# Side-chain changes in a minibinder against a SnoaL-like domain

Target, a SnoaL-like domain from Enterobacterales: MSDAEALLARFTQFYTTLDAARLVDLPDVYHRDIHFIDPVGEHQGLSSLEAYFQRLISKLNTCCFTLTDIQHHDQQVSVCWQMAYAHPRLRRGALLRLEGISLLRFTEQRIIYQRDYYDMGAMLYEHIPLIGGVILQLKKRLQA

Starting minibinder, 83 residues: SEQELKKLKKLLRTYEERAEALEKAIKILKKELKKLKAEGASKEEILEQQDRIDAAEVFKDFVEENIEQVEQMIEEAKERMAQ

Here is the predicted structure of the unmutated complex.
């Protein structure tokens, strides 16, 4: 099993069983100098990432990841995923689905860079069709 | 370092601008909700508008939490430079 395959196995296990108790396992997956970026924020280091995951998990009634398509080349990996989640204030707690892509770089058998791409605007754009000017202004601010 | 602090302050400004834009959008969405109610819109239309407001507020809360985190990182960077 290559280093990349071993890391991807730990990454997959971590995300498919994610809950607050699993956050102790972050150092098994992420390098201490992790740079983690997604549409809502940017985090540097394990302490910042752990705090972010704790905040996210504490707000959700449920969260479950499925990894679907994994491409590996050299020290880089791309992962396609689907997240099933429920937040009490989103659609009154309905089970929602989000699809996204993670771009990963690793060193020393740990992820040192992760950039998540998912469409945050889909939640806003689909639900704000009557205010096109506001949507365009918000889109500009979120993309900056 | 000075370079680290400069990057953090730029990030803070970005998040503050995002929070301000979301606040303005929420005000507009709430104004539209009042119009829908006054015009006798269906229960479904009113609920959909409330869902939009709730989603925008959840996202604004995440941005505001990021502001708090970056502000803490700035203070920690200042303390390291003072030592």
């Amino acid at each position: 099993m290559s280093d990349a395959e071993a890391l991807l196995a730990r990454f997959t296990q971590f995300y498919t069983t994610l809950d607050a108790a699993r956050l102790v396992d972050l150092p098994d997956v992420y390098h201490r100098d992790i740079h983690f970026i997604d549409p809502v924020g940017e985090h540097q280091g394990l302490s910042s990432l752990e705090a972010y995951f704790q905040r996210l998990i504490s707000k959700l009634n449920t969260c479950c990841f499925t990894l679907t398509d994994i491409q590996h080349h050299d020290q880089q990996v791309s992962v396609c995923w689907q997240m099933a989640y429920a937040h009490p204030r989103l659609r009154r707690g309905a089970l929602l689905r989000l699809e996204g892509i993670s771009l990963l770089r690793f060193t020393e058998q740990r992820i040192i860079y992760q950039r998540d791409y998912y469409d945050m605007g889909a939640m806003l754009y689909e639900h704000i069709p009557l205010i096109g000017g506001v949507i365009l202004q918000l889109k500009k601010r979120l993309q900056a | 370092s000075e370079q680290e602090l400069k990057k953090l302050k730029k990030l803070l400004r970005t998040y503050e601008e995002r929070a301000e834009a979301l606040e303005k959008a929420i005000k507009i969405l709430k104004k539209e909700l009042k119009k829908l109610k006054a015009e006798g819109a269906s229960k479904e239309e009113i609920l959909e508008q409330q869902d939009r407001i709730d989603a925008a507020e959840v996202f604004k809360d995440f941005v505001e939490e990021n502001i708090e985190q970056v502000e803490q990182m700035i203070e920690e960077a200042k303390e390291r430079m003072a030592q």

The site combined nonpolar target residues, including Leu90, Met120, Leu124 and Leu142, with basic ones such as Arg55, Arg89, Arg91, Arg92 and Arg141. The binder's second helix made most of the starting contacts, and its first helix supplied the rest. All structures and effects on binding were computed, not measured.

## F62M and E65G

This mutant was a better predicted binder than the starting design and became the current lead. In the second helix, Met62 kept the phenylalanine's contact with target Leu56 and traded target Lys59 for Val40, while Gly65 gave up salt bridges to target Arg55 and Lys59. Binder Tyr15 and Arg18 gained contacts with target Gly41 and Val40, respectively, so a closer fit may have outweighed the lost charge pairs.

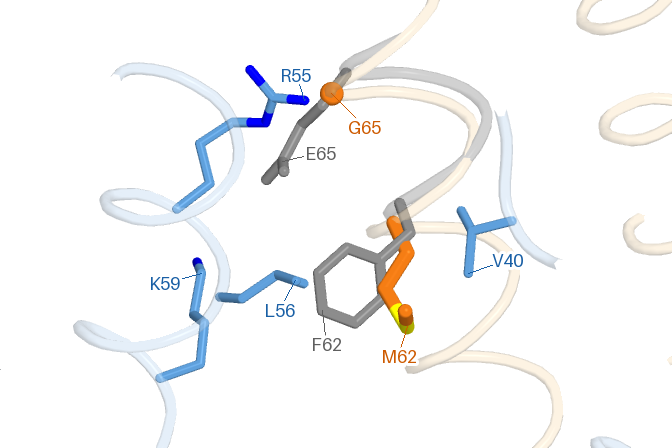
F62M and E65G near target Val40, Arg55, Leu56 and Lys59, with old side chains gray, new ones orange and target residues blue. Here and below, any dashes link polar atoms that lie close in one sampled model; the text goes by what most predictions agree on, which may be fewer bonds.

## R52K and G65D

Computed binding went down. Lys52, in the second helix, lacked the arginine's hydrogen bond to the backbone of target His127 and its packing against Ile128 and Pro129. Asp65 restored a salt bridge to target Lys59, apparently without compensating.

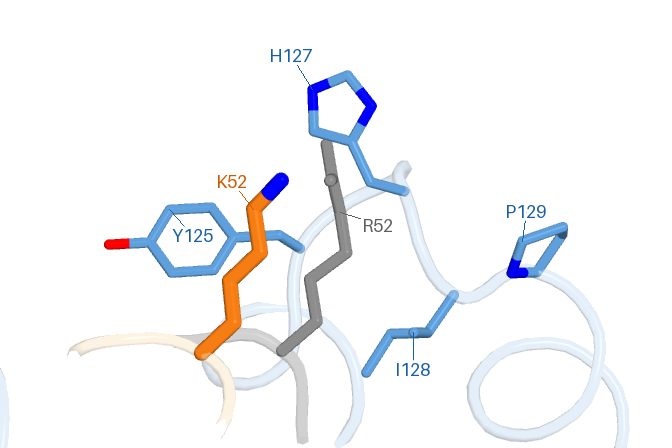
R52K beside target Tyr125, His127, Ile128 and Pro129.

## E17Q, L47Q and E48D

The ranking was essentially unchanged, leaving the current lead in place. Binder Glu17 and Leu47 had only grazed target Arg141 and Arg92, and position 48 had no lasting contact, so there was probably little to lose. Gln47 rested against target Arg92 without evident benefit.

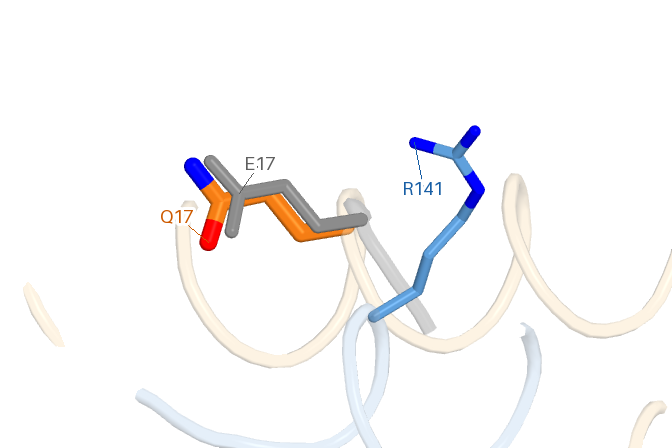
E17Q near target Arg141.

## Y15W and R18K

The calculation strongly disfavored these first-helix changes. Trp15 still lay against target Gly41 but lost the tyrosine's hydrogen bond to the backbone of target Glu42. Lys18 kept none of the arginine's contacts, which included backbone hydrogen bonds to target Val40 and Leu142. Either loss could have been responsible.

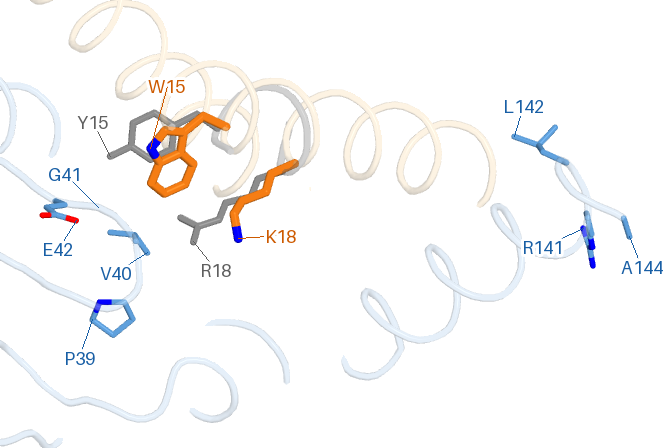
Y15W and R18K near target Val40, Gly41, Glu42, Arg141 and Leu142.

## R52M and F59M

This mutant ranked far lower. Binder Phe59 had packed against target Met120, Leu124 and Leu142, whereas methionine reached only Met120, suggesting that it filled this nonpolar patch poorly. Binder Met52 also lost the hydrogen bond to target His127.

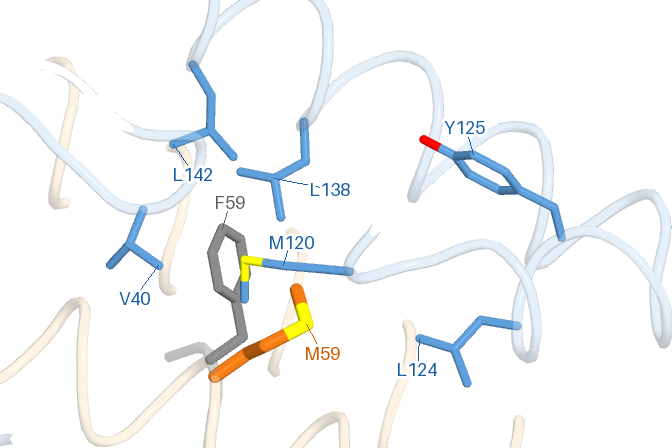
F59M among target Met120, Leu124 and Leu142.

## R18P and R52Y

The pair was predicted to diminish binding. Pro18 touched target Leu138 but could not donate the arginine's hydrogen bonds, and it may have strained the first helix. Tyr52 stayed against target His127 and Pro129 without the backbone hydrogen bond.

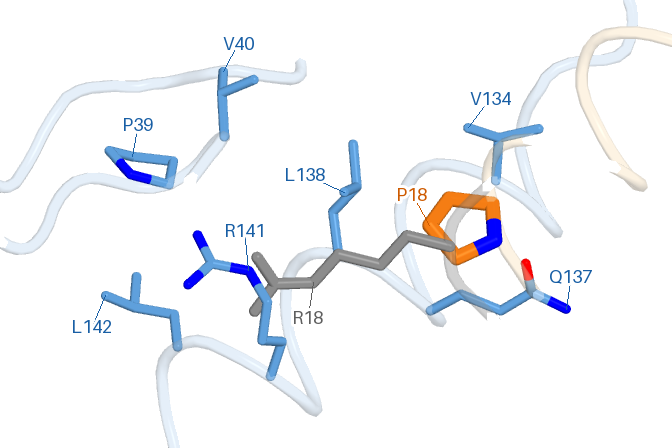
R18P near target Val40, Leu138, Arg141 and Leu142.

## F59W

Computed binding went up with this single change, which entered the current lead. Trp59 packed against target Met120 and Tyr125, where phenylalanine had met Met120, Leu124 and Leu142. The larger ring may have filled the space better, although the contacts alone did not explain the gain.

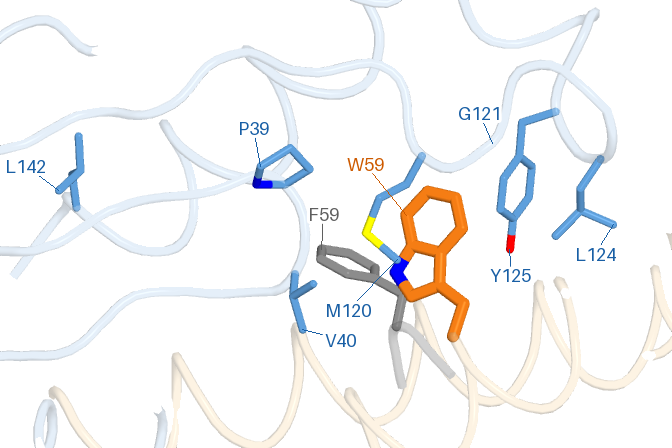
F59W among target Met120, Leu124, Tyr125 and Leu142.

## D51E and G65Y

This mutant was a far poorer predicted binder and could not be placed reliably on the target. In the current lead, Asp51 formed salt bridges with target Arg91 and Arg92, and Gly65 just brushed target Arg55. A longer acid might have disturbed the former, or a bulky ring crowded the latter.

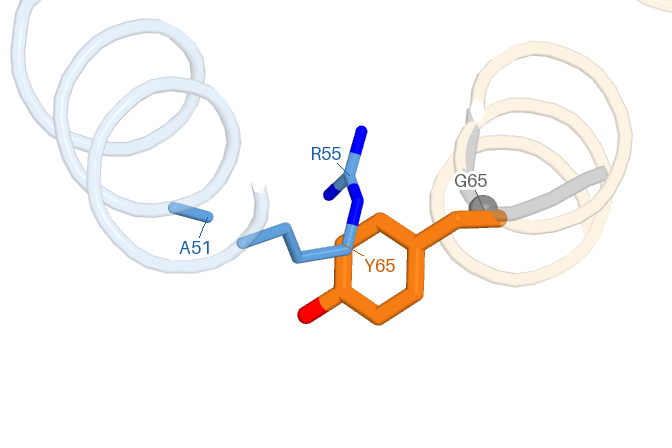
G65Y, overlaid on the earlier design's pose, near target Ala51 and Arg55.

## Y15H and D61Y

The ranking fell sharply. His15, like tryptophan before it, touched target Gly41 but missed the hydrogen bond to Glu42. In the second helix, Tyr61 exchanged a salt bridge with target Arg89 for packing against Lys59. Binder Asp54 took over the pairing with Arg89, which did not rescue the mutant.

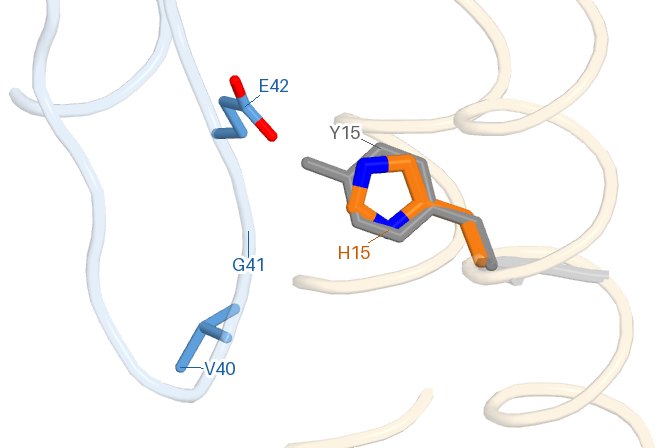
Y15H near target Val40, Gly41 and Glu42, with the old binder overlaid on the new pose.

## A25I and A55F

The calculation favored this mutant, and it became the current lead. Both alanines had made little or no contact. From the first helix, Ile25 reached target Ile128 and Leu138, and from the second, Phe55 packed against target Leu90, Met120 and Leu124. Together they probably buried nonpolar surface that had been left uncovered.

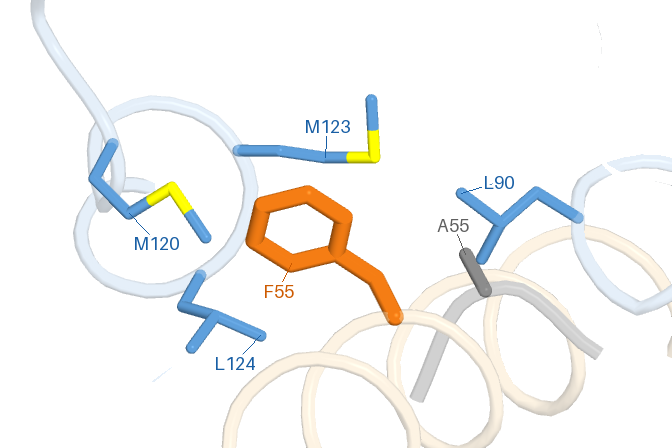
A55F among target Leu90, Met120, Met123 and Leu124.

## R18D

Predicted binding held about level, and the change was not kept. Asp18 lost the hydrogen bonds to the backbone of target Val40 and Ala144 but formed a salt bridge with target Arg141 and touched Leu138. One polar interaction seemed able to stand in for another here.

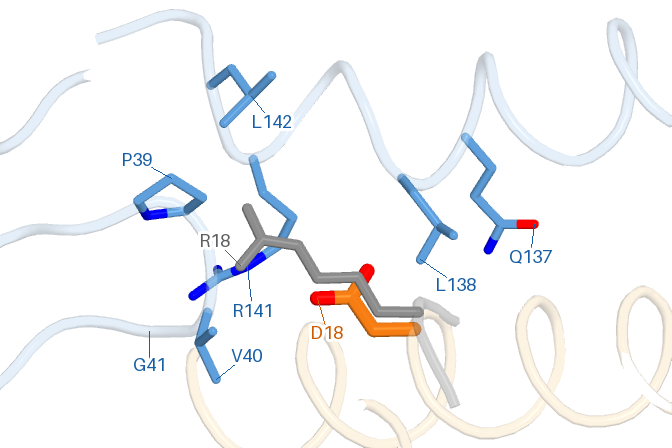
R18D near target Val40, Leu138, Arg141 and Leu142.

## I25M, R52F and V58A

Computed binding dropped steeply. The binder shifted on the target, with Met25 losing target Leu138 and Phe52 unable to hydrogen-bond to target His127. Ala58, in the second helix, scarcely reached the target loop where valine had packed against His87, Arg89 and Leu90. No single change could be blamed.

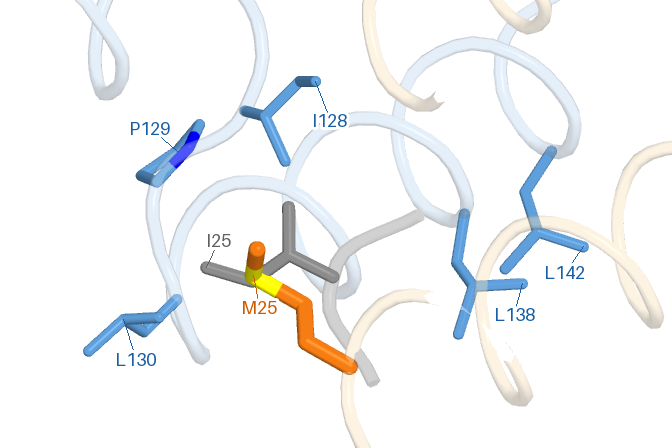
I25M near target Ile128, Leu138 and Leu142.

## R18Q and L29Y

This mutant ranked alongside the current lead and did not replace it. Gln18 kept contact with target Leu142 but lost the backbone hydrogen bonds. Tyr29, in the first helix, packed against target Leu124, Ile128 and Ile135 and hydrogen-bonded to the Leu124 backbone. Gains and losses may have canceled.

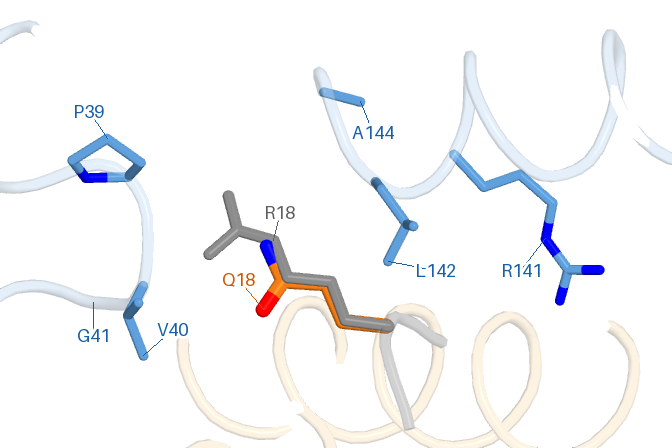
R18Q near target Val40, Leu142 and Ala144.

## L29F and N66R

These changes were predicted to diminish binding greatly. Phe29 packed against target Leu124 and Ile128, much as tyrosine had. Arg66, in the second helix, left the asparagine's partners, target Tyr52 and Arg55, to hydrogen-bond with target Glu42, His43 and Ser48. Binder Met62 and Gln69 also lost contacts, so the long arginine may have disrupted its neighborhood, though it was not tested alone.

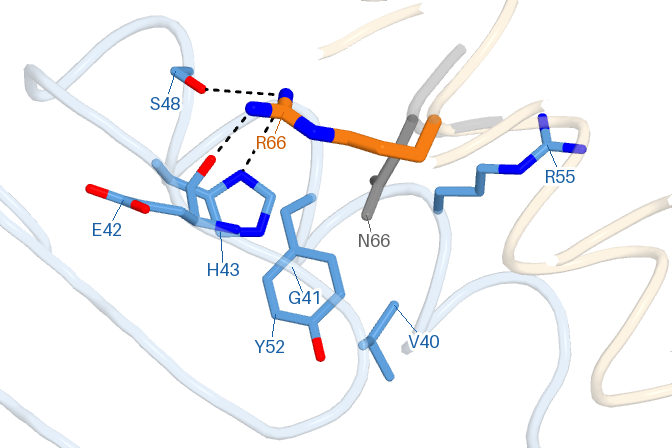
N66R among target Glu42, His43, Ser48, Tyr52 and Arg55.

## T14R, K34A and M73E

This mutant ranked higher, and all three changes passed into the current lead. Arg14, replacing a first-helix threonine that hardly reached the target, formed a salt bridge with target Glu42. Glu73, in the second helix, hydrogen-bonded to target Ser48, and binder Gln69 gained a bond to target His43. Position 34 made no lasting contact either way, so the new polar pairs were the likelier source of the gain.

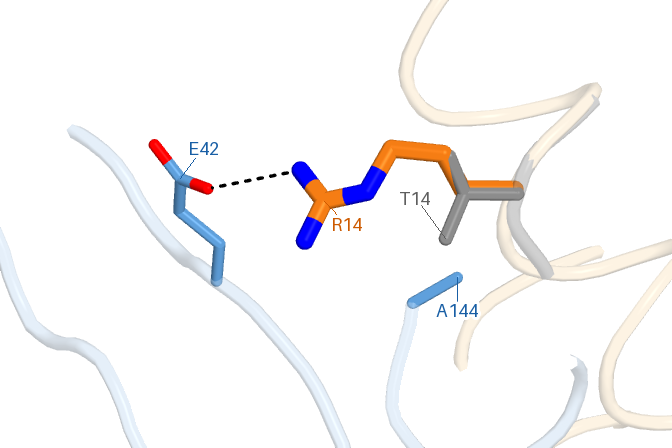
T14R near target Glu42 and Ala144.

## F55Y and E73S

Computed binding barely moved, and the current lead stood. Tyr55 preserved the ring's packing and added a hydrogen bond to the backbone of target Met120, while Ser73 lost the bond to target Ser48. The effects were either small or offsetting.

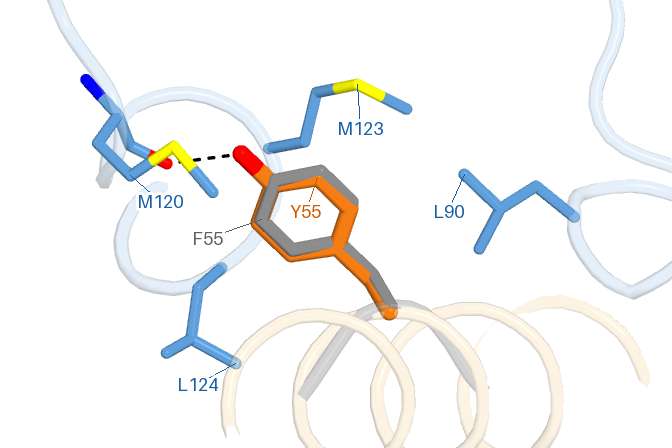
F55Y among target Leu90, Met120, Met123 and Leu124.

## L22E and L29D

The calculation was indifferent to this pair, which was not carried forward. The two first-helix acids gave up the leucines' contacts with target Leu142 and Ile128, while binder Trp59 gained target Pro39 and Val40. Those leucine contacts therefore appeared dispensable or replaceable.

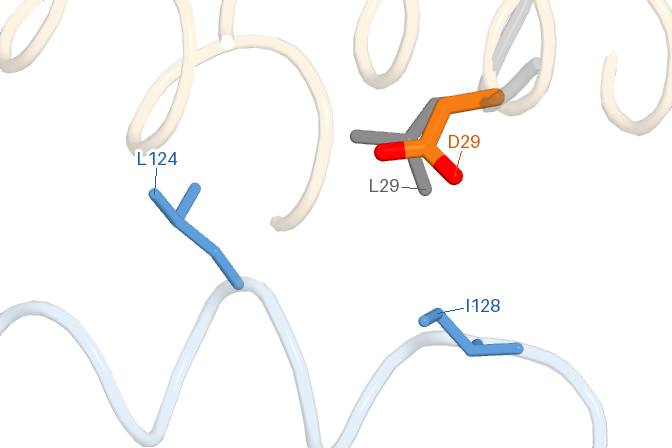
L29D near target Leu124 and Ile128.

## K24N and D51W

This mutant was a poorer predicted binder. Asn24, in the first helix, removed a positive charge near target Arg141 but also lost packing against Leu138. Trp51 lay against target Arg91 but could not form the aspartate's salt bridges to Arg91 and Arg92, a plausible cost beside so basic a loop.

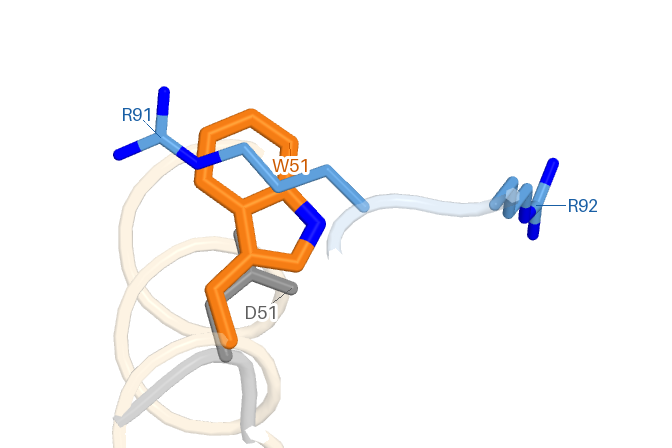
D51W beside target Arg91 and Arg92.

## I25L and E73K

The mutant ranked lower. Leu25 still packed against target Leu124 and Leu138, and Lys73 still hydrogen-bonded to target Ser48. Binder Gln69 lost its packing against target Arg55, but the contacts gave no clear explanation.

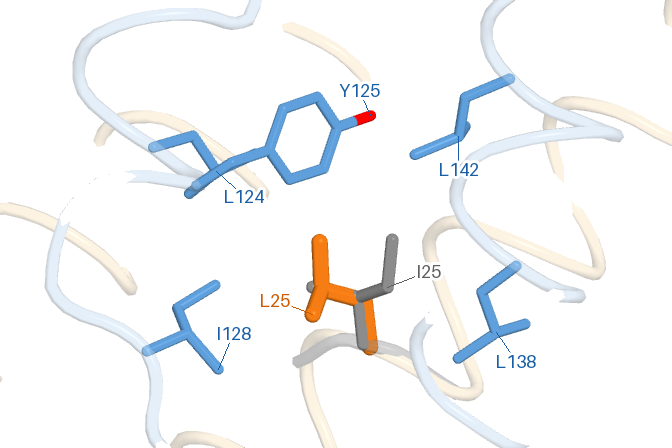
I25L among target Leu124, Ile128 and Leu138.

## The final design

The best design carried T14R, A25I, K34A, A55F, F59W, F62M, E65G and M73E. It was a far better predicted binder than the start, with a confidently modelled interface.

Final sequence: SEQELKKLKKLLRRYEERAEALEKIIKILKKELAKLKAEGASKEEILEQQDRIDFAEVWKDMVEGNIEQVEQEIEEAKERMAQ

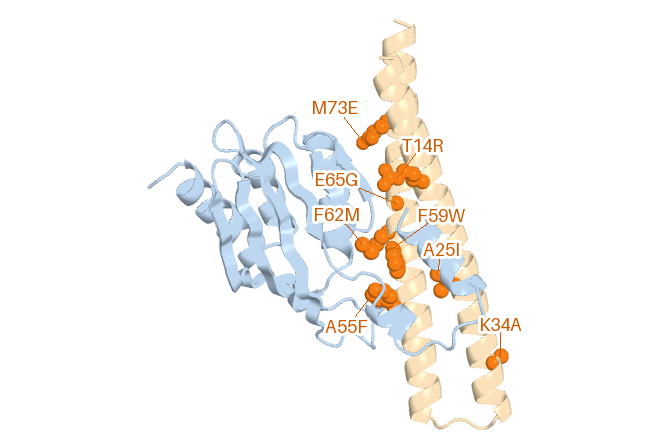
The final complex, with the target pale blue, the binder pale orange and side chains that differ from the start as orange spheres.

## What the predictions favored

The predictions favored large nonpolar side chains over target Leu90, Met120, Leu124, Leu138 and Leu142. The binder supplied these through Trp59, the only gain traced to a single change, an aromatic ring at 55, Ile25 and Val58, with Met62 covering target Val40 and Leu56.

Around this core they favored matched polar groups on the binder: Asp51 and Asp61 facing the target's Arg89–Arg92 loop, Arg14 and Tyr15 at target Glu42, Arg52 at target His127, and Asn66, Gln69 and Glu73 toward target Ser48 and Arg55. Binder positions 22 and 29 were tolerant, and position 18 accepted aspartate or glutamine.

Every mutant that replaced binder Tyr15, Asp51 or Arg52 ranked lower, as did those with methionine at 59, alanine at 58, tyrosine at 61 or 65, arginine at 66, or proline or lysine at 18. These changes always came with others, so the predictions argued for avoiding them without establishing the cost of each.